A tryptophan lies exposed on a β-sheet of the medium/long-chain acyl-CoA thioesterase YigI, near a leucine and among charged side chains. This patch and the adjoining loops are the target site for an antibody Fv.

Target sequence: MEELKKILYKRIPYYSTLGLELQEIGNGKASFALPLREELMQNGKVHGGVLASLIDSSCACAAISLIYPDGYITTIDLQVEFLKPVSKGRLLCRAKCIKSGKNISFCKAKVWNSDGELICTGSSQLLRIS

Starting antibody: VH: QVQLQESGPGLVKPSETLSLTCTVSGFSVSKYLWHWVRQAPGKGLEWLGVILSEDDTKYNTPFTSRLTISVDTSKNQFSLKLSSVTAADTAVYYCARTGKEALGHWGQGTLVTVSS VL: EIVLTQSPDFQSVTPKEKVTITCRASQSVKNDLHWYQQKPDQSPKLLIKHASTLESGIPSRFSGSGSGTDFTLTINSLEAEDAATYYCQQSYAMIQTFGQGTKLEIK

Here is the predicted structure of the unmutated complex.
């Protein structure tokens, strides 16, 4: 886990830019925490693109956990449903790869706020490109 | 508001499965994170695990092979099963909900004794 | 696993005194450290969340401080009703843990 975490953060500077904290990765699952800050807000609530990035990153890591080091992926479809606004605290996203096909991985994710409430759901398809 | 009530047998024989249910009122079990915590007599609190969805759980390391936490959305309940119990599993078992990043809502606890 | 070590395990205290309980984490938990009070035959009660935020309804004589690995719970002027066992708990990691507890008795 620690070796893969170092590789991912080195190859994807966006994780550090957004402030993502990888909590777990392995066995087709991944979790990220995201401490919220003012730079992530729009009109006093978290920008939808931040939540989309959190879900995409979690899904991608869940898929990577099943194919690393033998493969590389890129997102080809991302769907996000915003259920509840959030303006502060620390978010938790959990993703699971529900199918790791030869060419396409299918992942789902959920996001909870600091009160343990579900605020966002999503799904992703990721294409294997190596 | 949110109320949590543990239920289940108070006596379980060694090597059998301990099974408890937490009944939730006031909120949907599918929209929150739910925990089990236990406390052996005279000992401290021990976090057992959390359920995030029907197929997503996280267990404390010593329990990964014996513990199952599940949810029943139709009854608004979540459950704990602990297999192959011994006297060391005698404890008060609490269900709890995350609130404001801490465990803000607790059930009353139920004592389960493991004895022949 | 993040281990939380409390100090002291037990303390006999006089009313009106200032009481300090410490919690040390084996690695940084940032400010995701919470304090609970448990009286005999009762469920734990949340006192302080995020190291220093007092939970609603908790008397102001309770305060918390610290970040990273070292945390302190303070009771500024102990009252008889504060006799209880106190636990710290971290929620930084997916696997959460409690400290071993600190029992306070009056006298």
């Amino acid at each position: 886990m620690e070796e893969l975490k170092k590789i991912l953060y080195k190859r994807i500077p966006y994780y550090s830019t957004l402030g993502l904290e990888l909590q777990e990765i392995g066995n087709g699952k991944a979790s990220f925490a995201l401490p919220l800050r003012e730079e992530l807000m729009q009109n006093g609530k978290v920008h939808g693109g931040v939540l989309a990035s959190l879900i995409d990153s979690s899904c991608a890591c869940a898929a990577i956990s099943l194919i690393y080091p033998d493969g590389y992926i890129t997102t080809i479809d991302l769907q996000v449903e915003f259920l509840k606004p959030v303006s502060k605290g620390r978010l938790l996203c959990r993703a699971k790869c529900i199918k790791s096909g030869k060419n396409i991985s299918f992942c789902k994710a959920k996001v909870w706020n600091s009160d343990g409430e579900l605020i966002c759901t999503g799904s992703s398809q990721l294409l294997r490109i190596s | 508001q949110v109320q949590l009530q543990e239920s289940g047998p108070g006596l379980v024989k060694p090597s059998e499965t301990l099974s408890l249910t937490c009944t939730v009122s006031g909120f949907s079990v599918s929209k929150y994170l739910w925990h089990w915590v236990r406390q052996a007599p005279g000992k401290g609190l021990e976090w057992l695990g959390v359920i995030l969805s029907e197929d997503d759980t996280k267990y404390n390391t010593p329990f990964t092979s014996r513990l199952t936490i599940s949810v029943d959305t139709s009854k608004n309940q979540f459950s704990l099963k602990l297999s192959s119990v011994t006297a060391a599993d005698t404890a008060v078992y609490y269900c709890a909900r995350t609130g404001k990043e801490a465990l803000g809502h607790w059930g009353q606890g139920t004592l389960v004794t493991v004895s022949s | 696993e993040i281990v939380l070590t409390q100090s002291p395990d037990f303390q006999s205290v006089t009313p009106k005194e200032k009481v300090t309980i410490t919690c040390r984490a084996s690695q940084s938990v940032k400010n995701d450290l919470h304090w609970y009070q448990q009286k005999p035959d009762q469920s734990p009660k949340l006192l302080i969340k995020h190291a220093s935020t007092l939970e609603s309804g908790i008397p102001s004589r309770f305060s918390g401080s610290g970040s990273g690995t070292d945390f302190t719970l303070t009771i500024n002027s102990l009252e008889a009703e504060d006799a209880a066992t106190y636990y710290c708990q971290q929620s930084y990691a997916m696997i959460q843990t409690f400290g071993q507890g600190t029992k306070l008795e009056i006298k």

Residues are numbered sequentially along each chain, not by an antibody scheme. All structures and changes in binding described here come from computation, not experiment. Each design is compared with the parent, the best design up to that point.

## Design 1: light-chain Met94

Light-chain p.Met94Leu changes a CDR-H3-neighboring loop, CDR-L3, where methionine rests against the target's Glu24, Leu92 and Arg94. The design ranks higher and becomes the parent. Leucine only grazes those residues and target Gln23 and Ser31, so the contacts do not explain the gain.

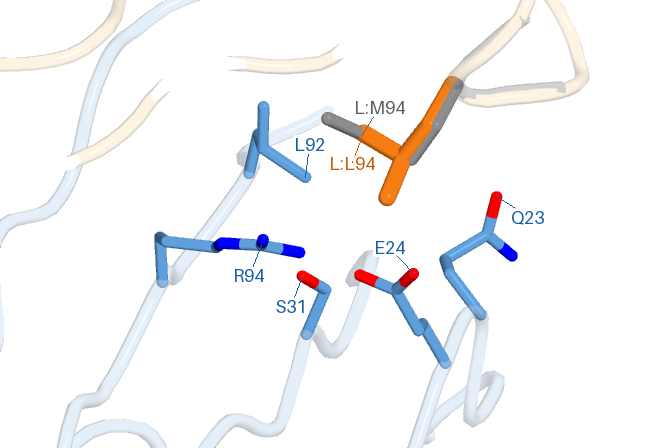
Light-chain p.Met94Leu, with the old side chain gray, the new one orange, and target Gln23, Glu24, Ser31, Leu92 and Arg94 blue. The close-ups each come from a single predicted structure, whose polar contacts are dashed; some don't hold up in repeat predictions, and the text doesn't count them.

## Design 2: heavy-chain Arg97

In CDR-H3, heavy-chain p.Arg97Tyr replaces an arginine that just brushes target Asp115. Computed binding goes down sharply, and the parent stays. The complex cannot be modelled reliably. So slight a contact hardly explains the loss; the arginine may instead support the loop's shape.

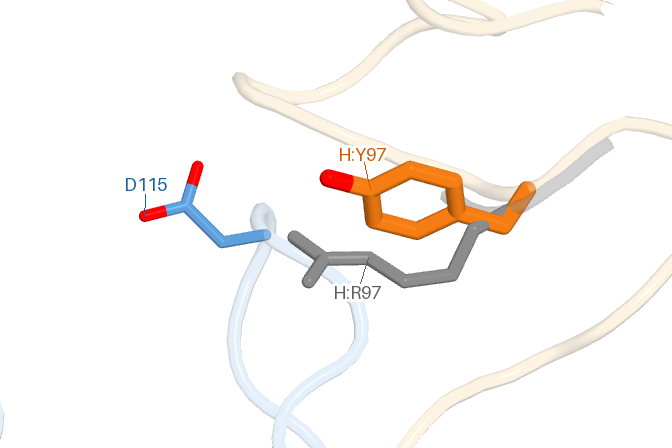
Heavy-chain p.Arg97Tyr beside target Asp115.

## Design 3: heavy-chain Asp55 and Glu101

Heavy-chain p.Asp55Arg and p.Glu101Lys reverse two charges. Asp55, in CDR-H2, forms a salt bridge and a backbone hydrogen bond with target Lys96, while Glu101, in CDR-H3, touches and hydrogen-bonds to target Ser114. The pair is predicted to be strongly deleterious and is dropped. No dependable structure emerges. Repulsion from the target's basic residues is plausible, but neither edit can be blamed individually.

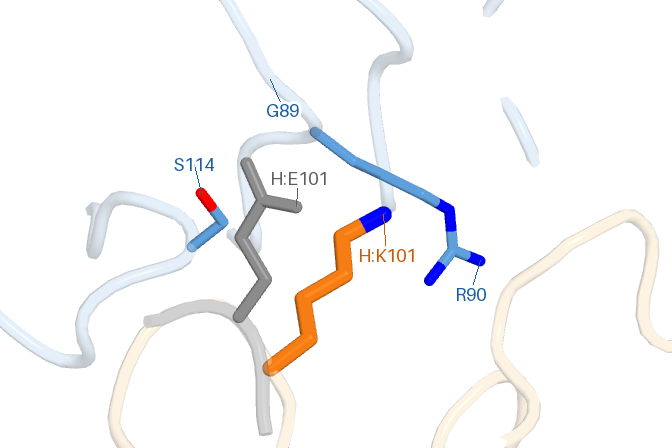
Heavy-chain p.Glu101Lys with target Gly89, Arg90 and Ser114.

## Design 4: heavy-chain Lys58

Heavy-chain p.Lys58His alters the CDR-H2 lysine that forms a salt bridge with target Glu24. This design ranks far lower and is set aside. Its placement on the target is uncertain, but histidine, shorter and mostly uncharged, probably cannot maintain the bridge.

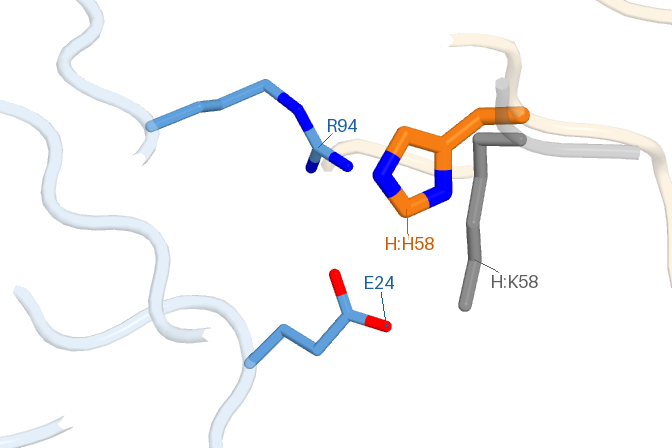
Heavy-chain p.Lys58His with target Glu24 and Arg94.

## Design 5: heavy-chain Asp56

Also in CDR-H2, heavy-chain p.Asp56Trp replaces an aspartate paired with target Lys29 and Arg94. The edit is predicted to weaken binding greatly, so aspartate stays. The new contacts cannot be assigned with confidence, though a bulky, neutral ring seems a poor partner for two positive charges.

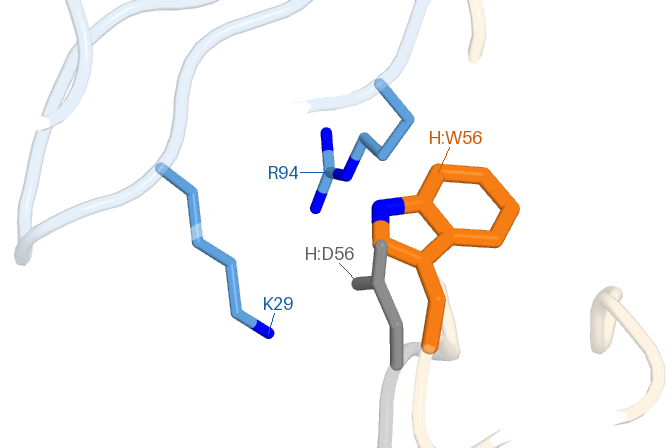
Heavy-chain p.Asp56Trp, superimposed on the parent's pose, with target Lys29 and Arg94.

## Design 6: heavy-chain Leu33

Heavy-chain p.Leu33Phe enlarges a CDR-H1 residue that lies against target Trp112 and Gly116 and shares a backbone hydrogen bond with the latter. Computed binding goes up substantially, making this the parent.

Phenylalanine still touches both residues and also reaches target Leu92, while heavy-chain Glu101 gains a salt bridge to target Arg90. Hydrogen bonds to target Gly116, Glu117 and Leu118 disappear. Fuller coverage of the hydrophobic patch, perhaps helped by the new bridge, likely outweighs them.

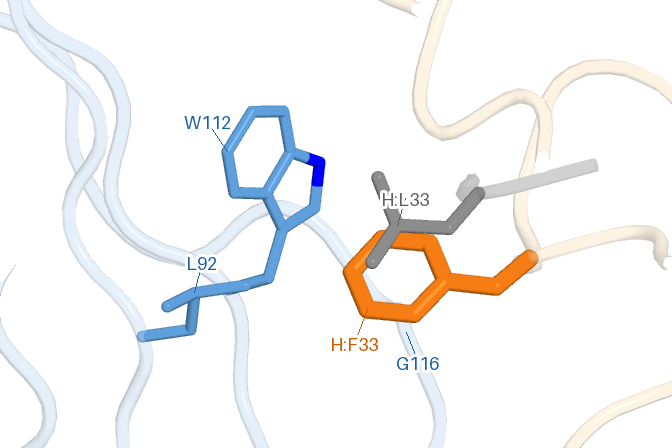
Heavy-chain p.Leu33Phe with target Leu92, Trp112 and Gly116.

## Design 7: light-chain Leu94

Light-chain p.Leu94Met restores the starting residue where leucine now sits against target Gln23, Glu24 and Leu92. The reversion ranks lower, and leucine is retained. Methionine trades Glu24 for target Arg94, and heavy-chain Asp56 no longer rests on that arginine, though other contacts form. The compact, branched leucine may fit with less cost in flexibility.

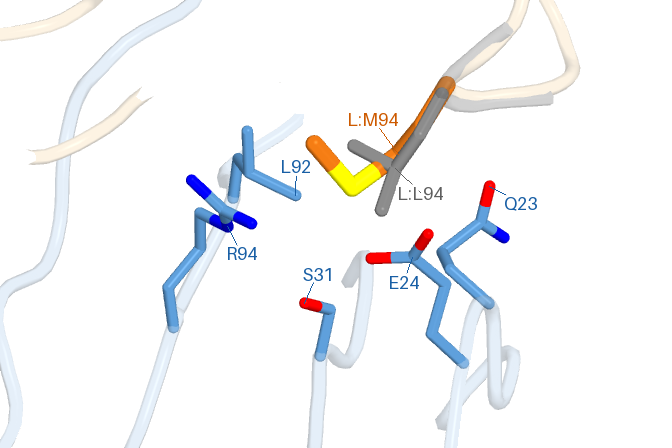
Light-chain p.Leu94Met among target Gln23, Glu24, Ser31, Leu92 and Arg94.

## Design 8: heavy-chain Leu52

Heavy-chain p.Leu52Tyr changes a CDR-H2 leucine in contact with target Trp112. It is predicted to strengthen binding and is carried forward. Tyrosine spans target Leu92, Arg94 and Trp112. Its broad ring probably suits both the hydrophobic patch and the long arginine side chain bordering it.

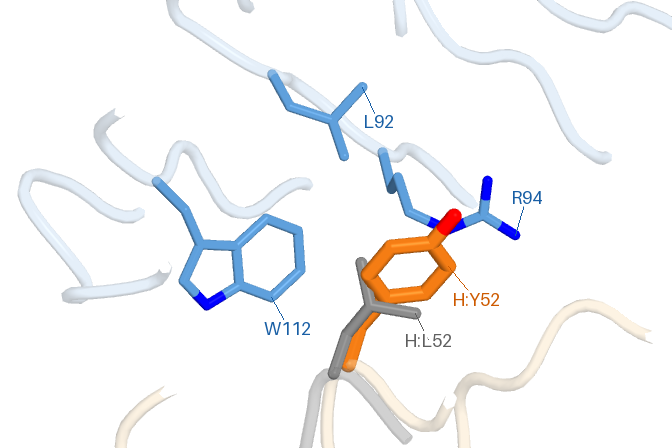
Heavy-chain p.Leu52Tyr with target Leu92, Arg94 and Trp112.

## Design 9: heavy-chain Lys58

With heavy-chain p.Lys58Gln, a neutral amide replaces the salt-bridge partner of target Glu24. Computed binding falls steeply, leaving the parent unchanged. Glutamine only skims target Glu24 and Arg94, and other losses include the bridge from heavy-chain Lys100 to target Asp115. Together with the histidine result, this suggests that the position needs lysine's charge and reach.

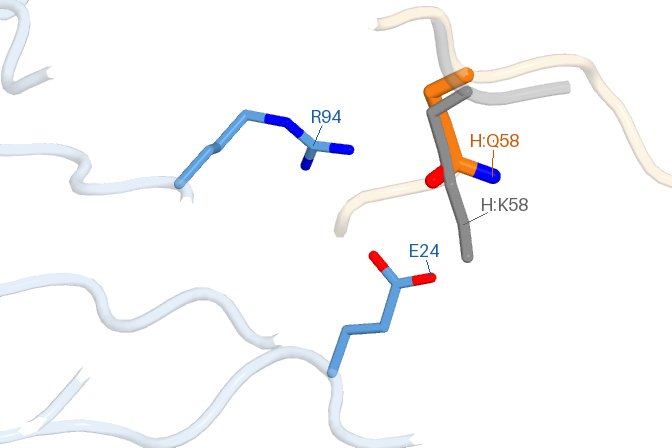
Heavy-chain p.Lys58Gln with target Glu24 and Arg94.

## Design 10: heavy-chain Gly99 and light-chain Asp32

This design combines heavy-chain p.Gly99Lys in CDR-H3 with light-chain p.Asp32Tyr in CDR-L1. The glycine scarcely meets target Asp115, whereas the aspartate forms a salt bridge with target Arg90. Together the edits are predicted to be beneficial, and both enter the parent.

Lysine makes only glancing contact with target Ser114 and Asp115, and tyrosine lies against Arg90. The ring may interact well with arginine, or the lysine may be attracted to Asp115, but their contributions cannot be separated.

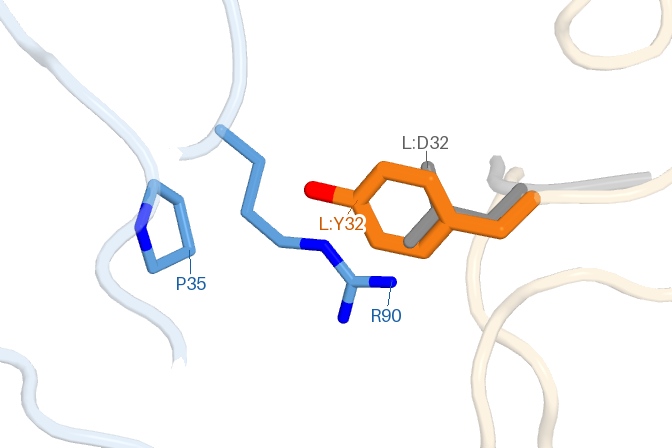
Light-chain p.Asp32Tyr with target Pro35 and Arg90.

## Design 11: heavy-chain Tyr52

Heavy-chain p.Tyr52Glu puts an acid in place of the ring covering target Leu92, Arg94 and Trp112. The design ranks lower and is not kept. Glutamate forms a salt bridge with Arg94, but heavy-chain Asp56 loses its own and pairs with target Lys96. Reshuffling bridges apparently does not repay the lost hydrophobic coverage.

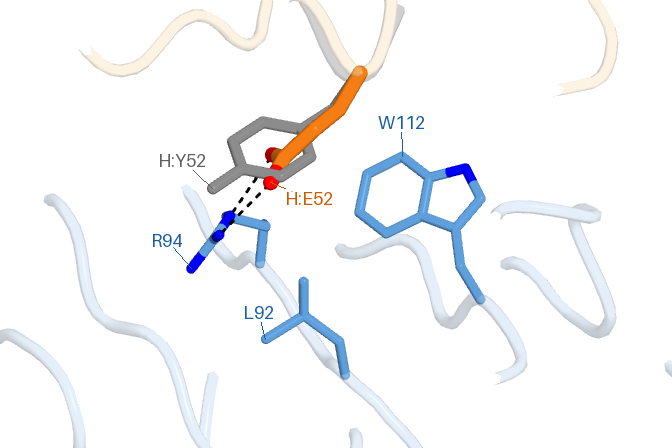
Heavy-chain p.Tyr52Glu with target Leu92, Arg94 and Trp112.

## Design 12: heavy-chain Phe33 and light-chain Tyr92

Heavy-chain p.Phe33Tyr accompanies light-chain p.Tyr92Ile in CDR-L3. The phenylalanine contacts target Leu92, Trp112 and Gly116, and the light-chain tyrosine hydrogen-bonds to target Arg90 through its backbone. The combination is predicted to be roughly neutral, so the parent stands.

Isoleucine keeps that bond, which needs no particular side chain. Heavy-chain Tyr33 loses target Leu92, while backbone hydrogen bonds to target Gly116 and Leu118 return. Gains and losses may cancel.

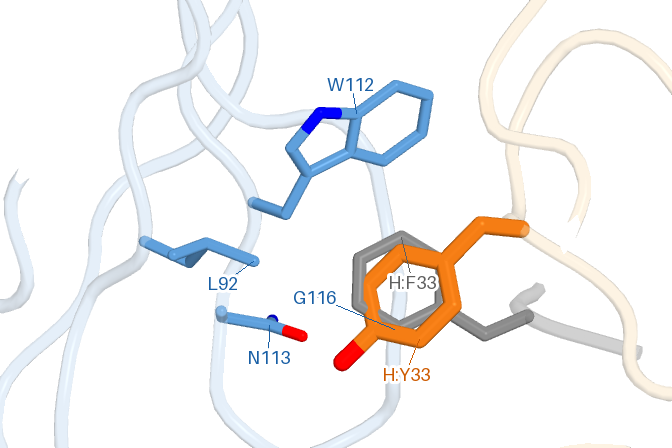
Heavy-chain p.Phe33Tyr with target Leu92, Trp112, Asn113 and Gly116.

## Design 13: light-chain Leu94

Light-chain p.Leu94Tyr introduces a ring where leucine meets target Gln23, Glu24 and Leu92. Binding is predicted to weaken, and the edit is discarded. Tyrosine retains only the Gln23 contact, suggesting that it is too large to settle into the same space.

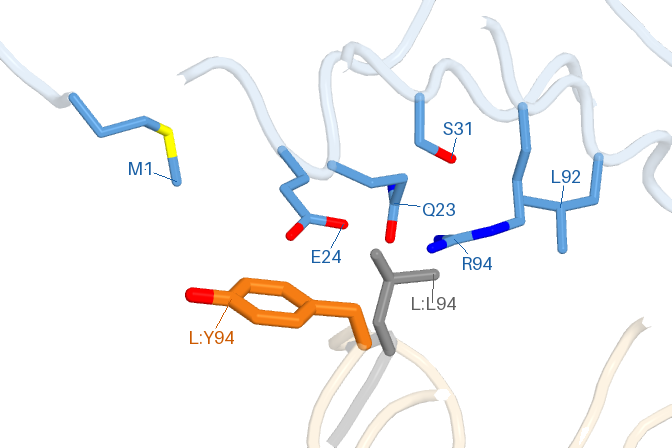
Light-chain p.Leu94Tyr with target Gln23, Glu24, Ser31, Leu92 and Arg94.

## Design 14: heavy-chain Tyr32

In CDR-H1, heavy-chain p.Tyr32Arg replaces a ring leaning on target Glu117. Computed binding is about the same, and tyrosine remains. Arginine adds a salt bridge to Glu117 and a hydrogen bond to the backbone of target Asp115, while heavy-chain Glu101 loses close packing with target Arg90. That loss, or the cost of stripping water from charged groups, may offset the additions.

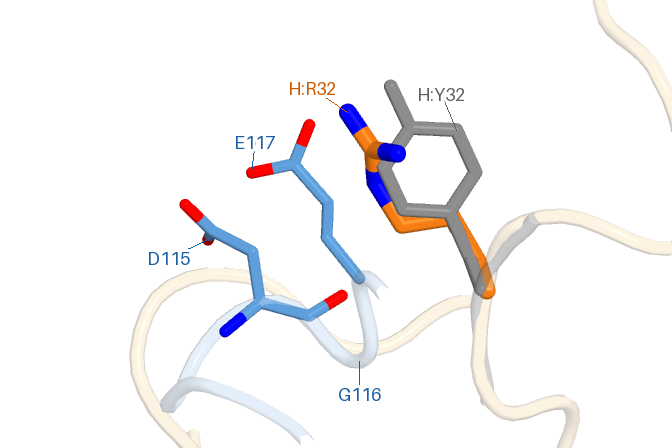
Heavy-chain p.Tyr32Arg with target Asp115, Gly116 and Glu117.

## What the predictions favor

Design 10 is the best overall and ranks far higher than the start. It carries heavy-chain p.Leu33Phe, p.Leu52Tyr and p.Gly99Lys, with light-chain p.Asp32Tyr and p.Met94Leu.

Final antibody: VH: QVQLQESGPGLVKPSETLSLTCTVSGFSVSKYFWHWVRQAPGKGLEWLGVIYSEDDTKYNTPFTSRLTISVDTSKNQFSLKLSSVTAADTAVYYCARTKKEALGHWGQGTLVTVSS VL: EIVLTQSPDFQSVTPKEKVTITCRASQSVKNYLHWYQQKPDQSPKLLIKHASTLESGIPSRFSGSGSGTDFTLTINSLEAEDAATYYCQQSYALIQTFGQGTKLEIK

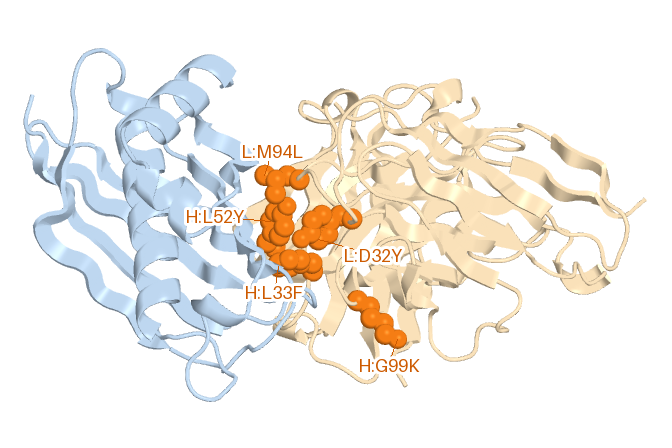
The final complex, with the target pale blue, the antibody pale orange and side chains that differ from the start as orange spheres.

The predictions favor aromatic rings at heavy-chain positions 33 and 52, covering target Leu92 and Trp112, and a compact leucine at light-chain position 94. Around this center they favor complementary charges: heavy-chain Lys58 for target Glu24 and heavy-chain Asp56 for target Arg94. Heavy-chain Lys100 and Glu101 also pair with target Asp115 and Arg90, respectively, although neither is tested alone. Light-chain Tyr32 and heavy-chain Lys99 are supported only as a pair.

On the heavy chain, the predictions argue against neutralizing Lys58, replacing Asp56 or Arg97 with an aromatic, reversing the charges of Asp55 and Glu101 together, or putting an acid at position 52. On the light chain, they disfavor methionine and tyrosine at position 94. A new salt bridge is not by itself a reason to expect stronger binding.